# Substitutions in a minibinder against a bacterial RidA protein

A proline at the head of a short helix marks this site on a bacterial RidA family protein, with a long loop running nearby. The designed partner was an 85-residue minibinder. All structures and outcomes described here were computed, not measured.

Target sequence: MSGIDWPVARLSADLGYPIPDYVPSPNRFLAARKAGNLVFVSSVTPRRSDGSEVSGKILVDVSVDAAKDAAKWCVANSLAALASVVDPTTVVGVVDMLVACNTAQEFGDHSEIADAASLHLEALFGAAGRHTRGAIGCASLVRNVCVVAKIVYEAM

Starting binder sequence: DDDDDDDDEEELEEIKEELTEALSEELAEVGNPDVSVKVIQYRGLEIAVRIFLKAKGYLYIFRVTDKADAEKALEAIAEILEEAR

Modelled complex:
């Protein structure tokens, strides 16, 4: 399987999880905000390391497999935004995730796309990565990206 | 009251203390302020050792449920910290 294949948390010195560089944006909203033990992270797009984004409607322009890879990039970019505000070693859990999919009206497998992101978080954080979730379809998303994710973490 | 729960919790707390002490000593020897290490007992069931190399952007997460896991984690972490010197 080609595409993004993030290393899962390992007991090996040879591998670590590469959190992408955080790219600040001149937006009127924060990358993340800690409120008590909760860290609310703004929704993120599937921006890759080279700056490209996975765009198009799922099943029309973007395959399900490509959308799953894009959802994993959203997790990575969410961690980048989180790390710009807190030390990511302080994360004790993932609380909630909303995955919004840019889909054709007939598409009904939003959970399948979101599962890729959920499994990525669980692989990274183990039991701490289990979370509540929404998976929805949207008529459009910013710059026509195929998926975005909004994640709330618990950090100490 | 519950023998099984008490024994498991005591073992995990002992492992957490040993990991915290060993890793604190190694981190002090590394002397790199861009390296963060946290030992967290997660929901009473396992220990998570998290290491963040801020300069490289690498996050390592080790899950430890018994002493054998702890030994493997310490060995791997020593290699990570050596590279961070």
């Amino acid at each position: 399987m080609s595409g993004i294949d993030w290393p899962v948390a390992r007991l090996s010195a040879d591998l670590g999880y590469p959190i992408p560089d955080y790219v600040p944006s001149p937006n009127r909203f924060l990358a993340a905000r800690k409120a008590g033990n909760l860290v609310f992270v703004s929704s993120v797009t599937p921006r890759r390391s080279d700056g490209s984004e996975v765009s198009g409607k799922i099943l029309v322009d973007v395959s399900v497999d490509a959308a799953k890879d894009a959802a994993k990039w959203c997790v990575a970019n969410s961690l980048a935004a989180l790390a710009s505000v807190v030390d990511p070693t302080t994360v004790v859990g993932v609380v909630d995730m909303l995955v919004a999919c840019n889909t054709a009206q007939e598409f009904g497998d939003h959970s399948e796309i979101a599962d890729a992101a959920s499994l990525h978080l669980e692989a990274l954080f183990g039991a701490a990565g289990r979370h509540t979730r929404g998976a929805i379809g949207c008529a459009s998303l910013v710059r026509n990206v195929c998926v975005v994710a909004k994640i709330v973490y618990e950090a100490m | 009251d519950d023998d099984d729960d008490d024994d498991d919790e005591e073992e995990l707390e002992e492992i957490k203390e040993e990991l915290t002490e060993a890793l604190s000593e190694e981190l002090a020897e590394v002397g790199n302020p861009d390296v963060s290490v946290k030992v967290i007992q997660y929901r009473g069931l396992e220990i998570a050792v998290r290491i963040f190399l801020k300069a490289k952007g690498y996050l390592y997460i080790f899950r430890v449920t018994d002493k054998a896991d702890a030994e493997k984690a310490l060995e791997a972490i020593a290699e990570i910290l050596e590279e961070a010197r």

The binder presented three strands. Its first two lay against the target's D87–V92 stretch, which includes that proline, P88. The third paired with the target's loop through backbone hydrogen bonds to Y17 and I19, then reached target L124 and F125. This design served as the initial lead.

## F62Y

F62Y appeared inconsequential for predicted binding. On the third strand, F62 had no steady target contact, whereas tyrosine rested against target A13 and D14. The added contact brought no clear advantage, and phenylalanine was kept.

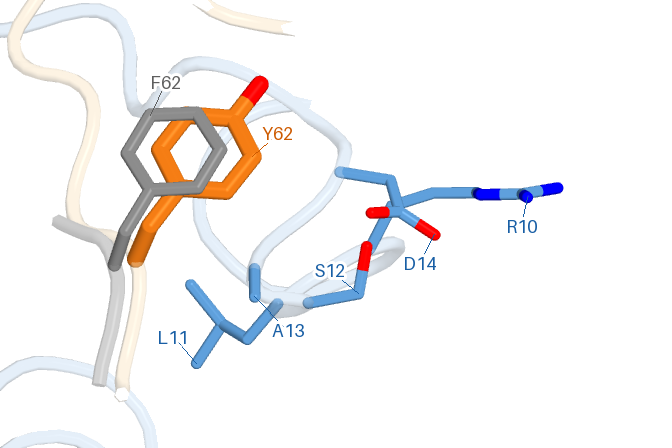
F62Y beside target R10–D14, with the old side chain gray, the new one orange and target residues blue. In every panel, a dashed line is a polar contact in that particular model; the text goes by what most predictions agree on, which may be fewer bonds.

## L59W and I61M

With L59W and I61M applied, predicted binding went down. On the third strand, L59 had bonded to the backbone of target Y17 and touched I19, while I61 met target L124 and F125. The variant could not be placed reliably. Tryptophan's bulk or methionine's flexibility may have spoiled the fit.

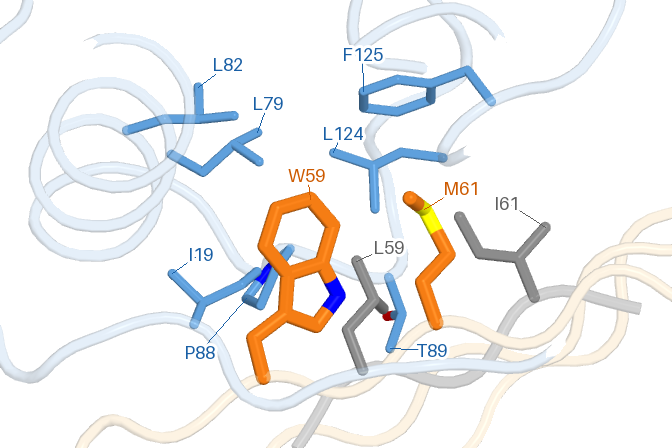
L59W and I61M near target I19, P88, L124 and F125.

## Y60E

Variant Y60E behaved as a compromised binder in the prediction, with no dependable placement. The third-strand tyrosine had covered target L15 and G16. A charged carboxylate was probably a poor replacement for a ring on this nonpolar surface.

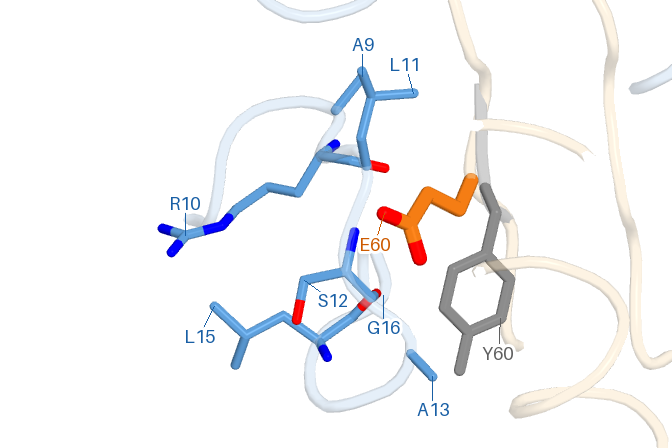
Y60E overlaid on the lead's pose, near target L15 and G16.

## F52K

F52K appeared detrimental to predicted binding. F52, on the second strand, had leaned on target P88, and with lysine the docking became uncertain. Aromatic faces stack well on proline rings, an interaction that a flexible, charged chain presumably could not replace.

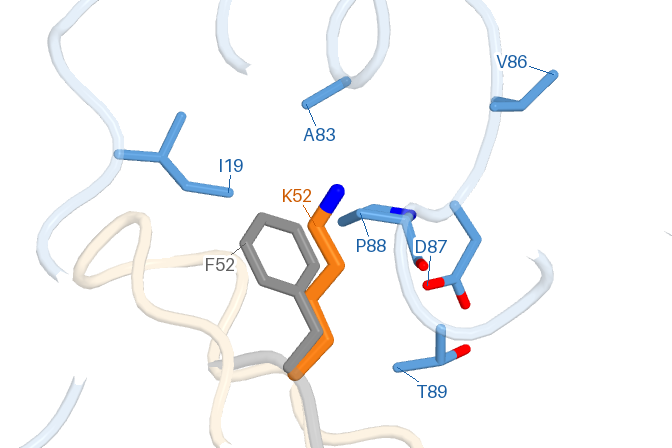
F52K overlaid on the lead's pose, near target P88 and T89.

## I61V and E79I

When I61V and E79I were introduced, modelled binding fell and no trustworthy complex emerged. Valine shortened the side chain that had reached target L124 and F125, while E79, on the binder's second helix, had no steady target contact. Lost hydrophobic reach was a plausible but untested cause.

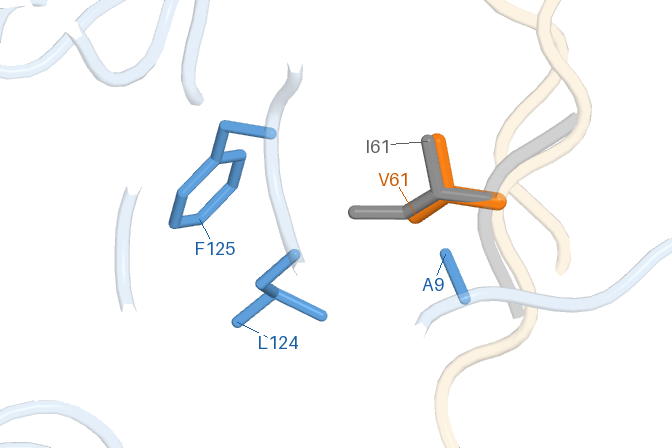
I61V overlaid on the lead's pose, near target L124 and F125.

## E46K and G57A

The variant carrying E46K and G57A was predicted to be a poorer binder, and its position was unresolved. Loop residue E46 had only grazed target A127, and G57 had made a backbone hydrogen bond with target I19. Alanine can make the same bond, so the contacts did not explain the loss.

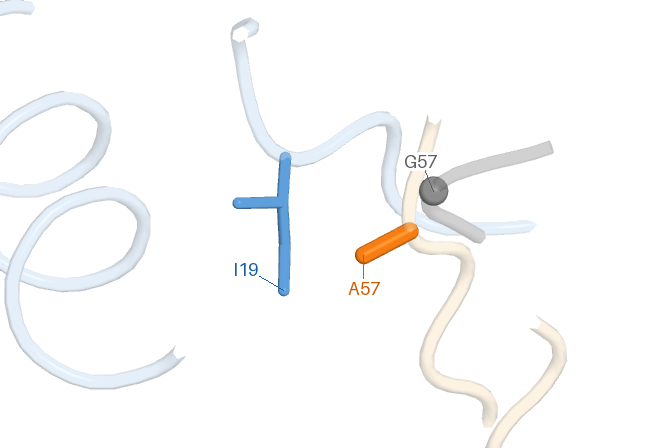
G57A overlaid on the lead's pose, beside target I19.

## E46F and L59Q

E46F with L59Q appeared harmful to computed binding, leaving no reliable pose. Glutamine put a polar amide where leucine had touched the hydrophobic target I19. That mismatch may have mattered, although the new phenylalanine in the binder's loop could also have contributed.

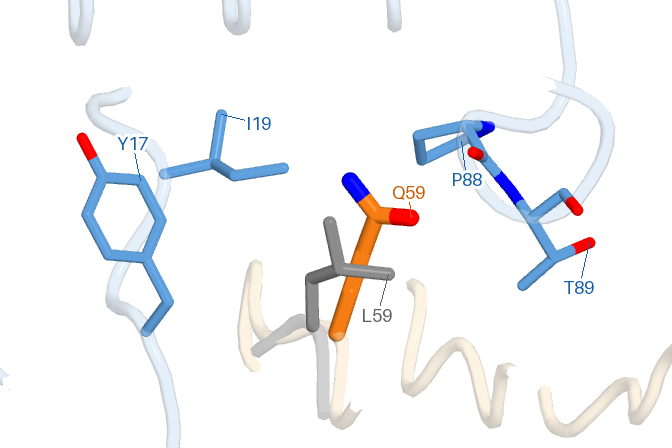
L59Q overlaid on the lead's pose, near target Y17 and I19.

## R50F and F52W

With R50F and F52W on the second strand, expected binding dropped and the arrangement was uncertain. R50 had touched target T89 and hydrogen-bonded to the backbone of V91, a bond phenylalanine's side chain cannot make. Tryptophan also enlarged the ring beside target P88, and the two effects could not be separated.

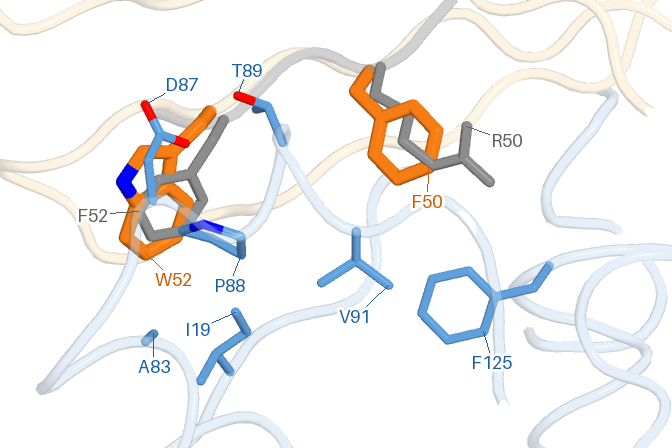
R50F and F52W near target P88, T89, V91 and F125.

## I40H and F52W

The variant combining I40H and F52W behaved as an improved binder in the model and became the current lead. On the first strand, I40 had touched only target V92. Histidine kept that contact, reached T90 and hydrogen-bonded to the backbone of T89. W52 retained target P88 and extended to I19, bridging the helix and the loop. Either substitution, or both, could have supplied the gain.

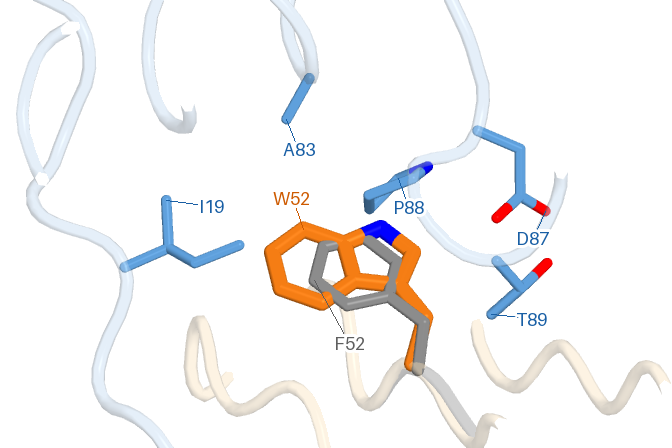
F52W near target I19, P88 and T89.

## Y60S and F62V

Y60S with F62V appeared unfavorable for predicted binding. In the current lead, Y60 lay on target G16 and F62 on target L11 and S12. Serine merely brushed L15 and G16, valine made no lasting contact, and the binder shifted. The smaller side chains probably left too little surface against the target's loop.

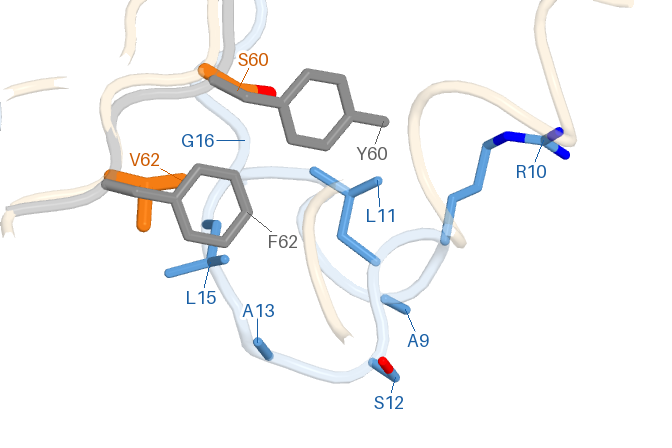
F62V and Y60S along the target loop, including L11, S12, L15 and G16.

## Y42W and W52L

Once Y42W and W52L were applied, computed binding declined. In the binder's loop, W42 met target A127 and A128 just as tyrosine had. L52 kept target P88 but fell short of I19. Binder I61 also lost target F125, although R63 gained a hydrogen bond to the backbone of target E122. The result was consistent with a benefit from tryptophan's reach at position 52.

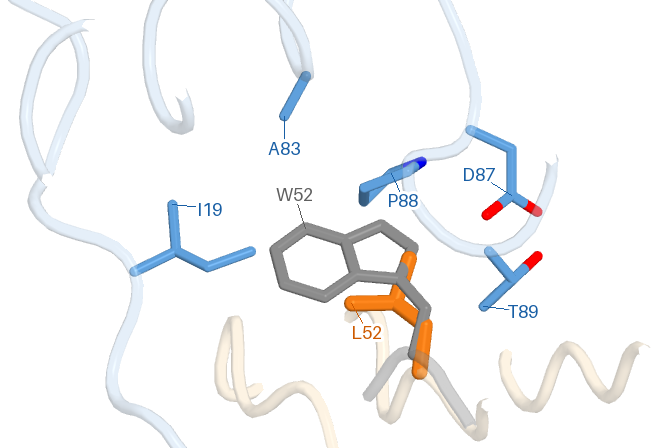
W52L near target I19 and P88.

## K38R

Variant K38R was predicted to be about equivalent to the current lead. The first-strand lysine had rested on target T89; arginine added a hydrogen bond to it and touched T90. Such bonds may repay little when they replace bonds to water. Lysine was retained.

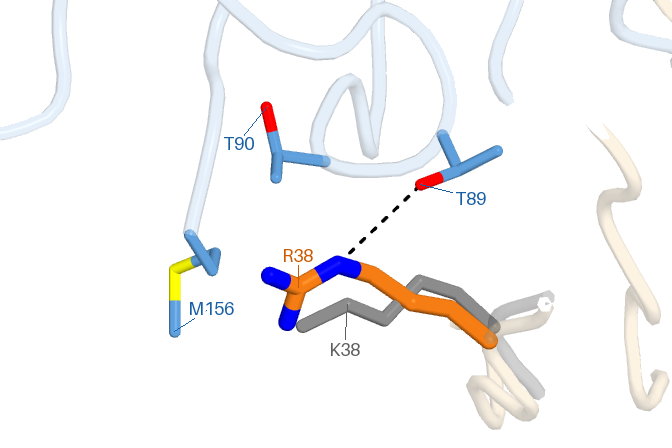
K38R near target T89, T90 and M156.

## Y42L and R50F

Y42L with R50F appeared beneficial to predicted binding, and the variant became the current lead. L42 exchanged target A127 for V92 while keeping A128. F50 gave up the hydrogen bond to target V91 but kept T89 and reached F125, suggesting a more continuous hydrophobic patch. Binder R43 gained a backbone hydrogen bond with target V92 and a salt bridge with E154, and binder R63 met target F125.

F50 and W52 had fared poorly together in the starting design. Their effect therefore seemed to depend on their neighbors, now H40 and L42.

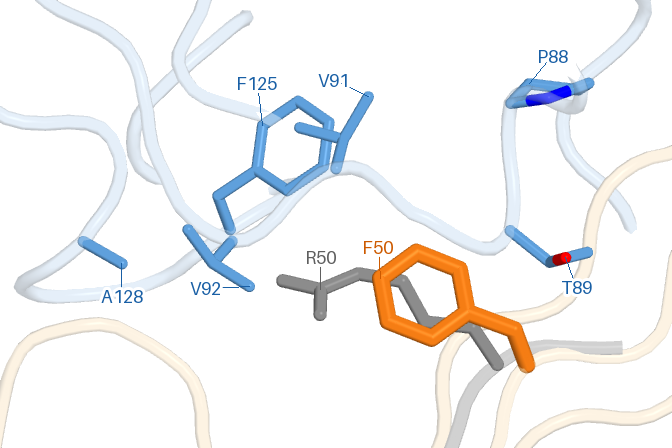
R50F near target T89, V91 and F125.

## G57R

With G57R applied, predicted binding went up, and this variant took over as the current lead. Arginine preserved glycine's backbone bond with target I19. Its side chain lay along target I19, P20 and D21, hydrogen-bonded to the backbone of I19 and P20, and formed a salt bridge with D21. A long chain with a positive tip seemed well matched to a nonpolar stretch ending in an acid.

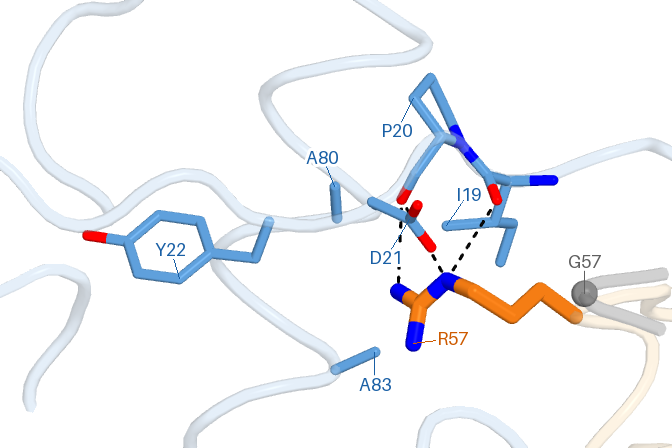
G57R beside target I19, P20 and D21.

## H40V and R57G

The variant bearing H40V and R57G behaved as a severely compromised binder in the prediction. Valine kept target V92 but lost histidine's contact with M156 and its hydrogen bond to the T89 backbone. Glycine retained only the backbone bond to target I19. Binder W52 also lost target T89. New contacts, from binder Y60 to target A13 and a salt bridge from binder D69 to target R10, evidently did not compensate.

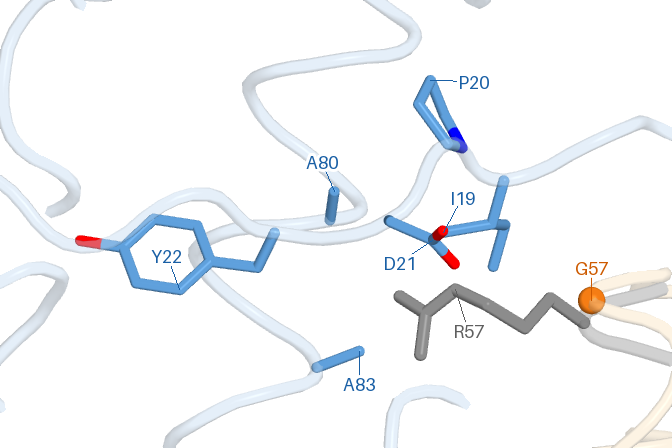
R57G beside target I19, P20 and D21.

## H40R and L42A

H40R with L42A appeared strongly detrimental to modelled binding. R40 preserved the hydrogen bond to target T89 and the contact with V92, but lost M156. Alanine no longer held target V92 or A128. Binder R43 lost its backbone bond with target V92, and R57 stopped resting against target I19. Leucine may have helped to seat its loop, though the substitution at position 40 could share the blame.

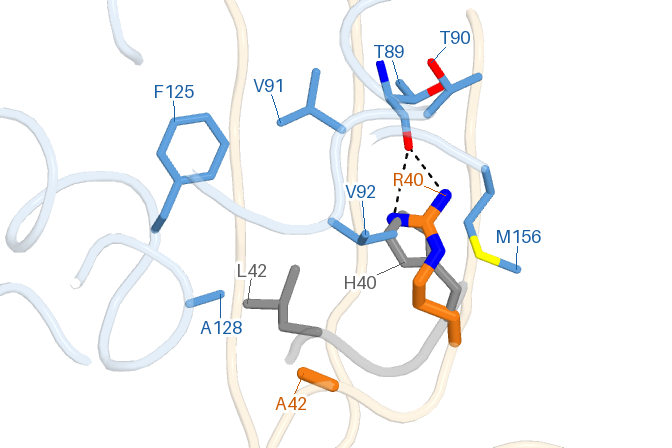
H40R and L42A near target T89, V92, A128 and M156.

## K38F and I51Y

When K38F and I51Y were made, predicted binding fell sharply and no credible pose remained. K38 had rested on target T89, which I51, on the second strand, barely reached. The rings may have crowded this polar spot or disturbed the binder's sheet; the contacts did not settle the matter.

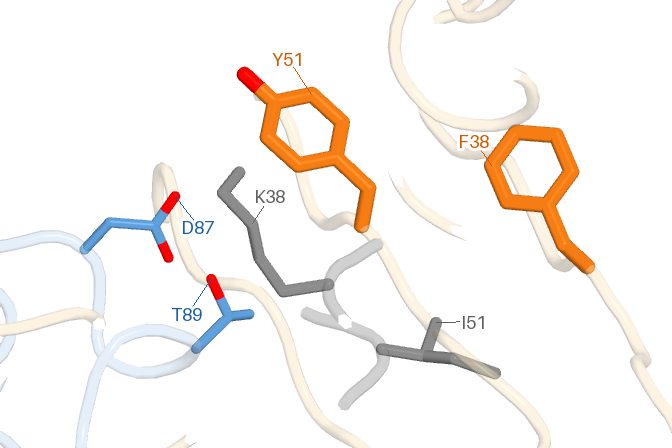
K38F and I51Y overlaid on the lead's pose, near target D87 and T89.

## The resulting design

The best design carried I40H, Y42L, R50F, F52W and G57R. It was predicted to bind far better than the starting design, with a confidently modelled interface.

Final binder sequence: DDDDDDDDEEELEEIKEELTEALSEELAEVGNPDVSVKVHQLRGLEIAVFIWLKAKRYLYIFRVTDKADAEKALEAIAEILEEAR

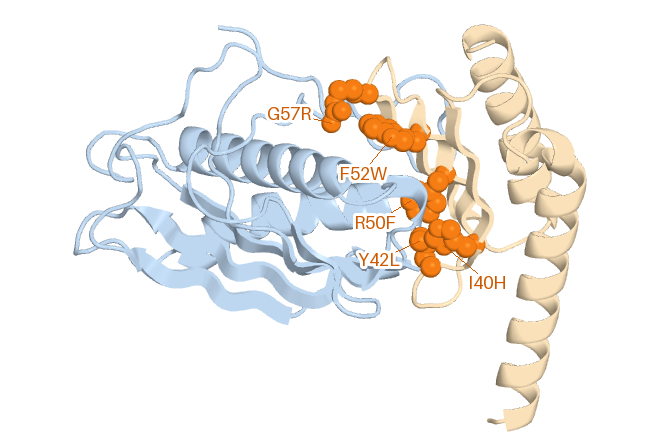
The final complex, with the target pale blue, the binder pale orange and the substituted side chains as orange spheres.

## What the predictions favored

The predictions favored a binder strand paired with the target's loop at Y17 and I19. Along it, they favored arginine at position 57 for target D21, aliphatic L59 and I61 for target I19, L124 and F125, and aromatic rings at 60 and 62 against the loop.

Around target P88–V92, they favored tryptophan at binder position 52 to span P88 and I19, phenylalanine at 50 to reach F125, and histidine at 40 to bond with the T89 backbone. Leucine at 42 covered target V92 and A128, with binder R43 pairing with target E154. These preferences came from paired substitutions and were best read as a set. Lysine and arginine served about equally at binder position 38.

The clearest things to avoid were charged replacements for the rings at binder positions 52 and 60. Smaller side chains at 42, 52 and 60–62, replacements for L59, and rings at 38 and 51 were also disfavored, though only in combinations. Extra contacts alone did not guarantee better predicted binding.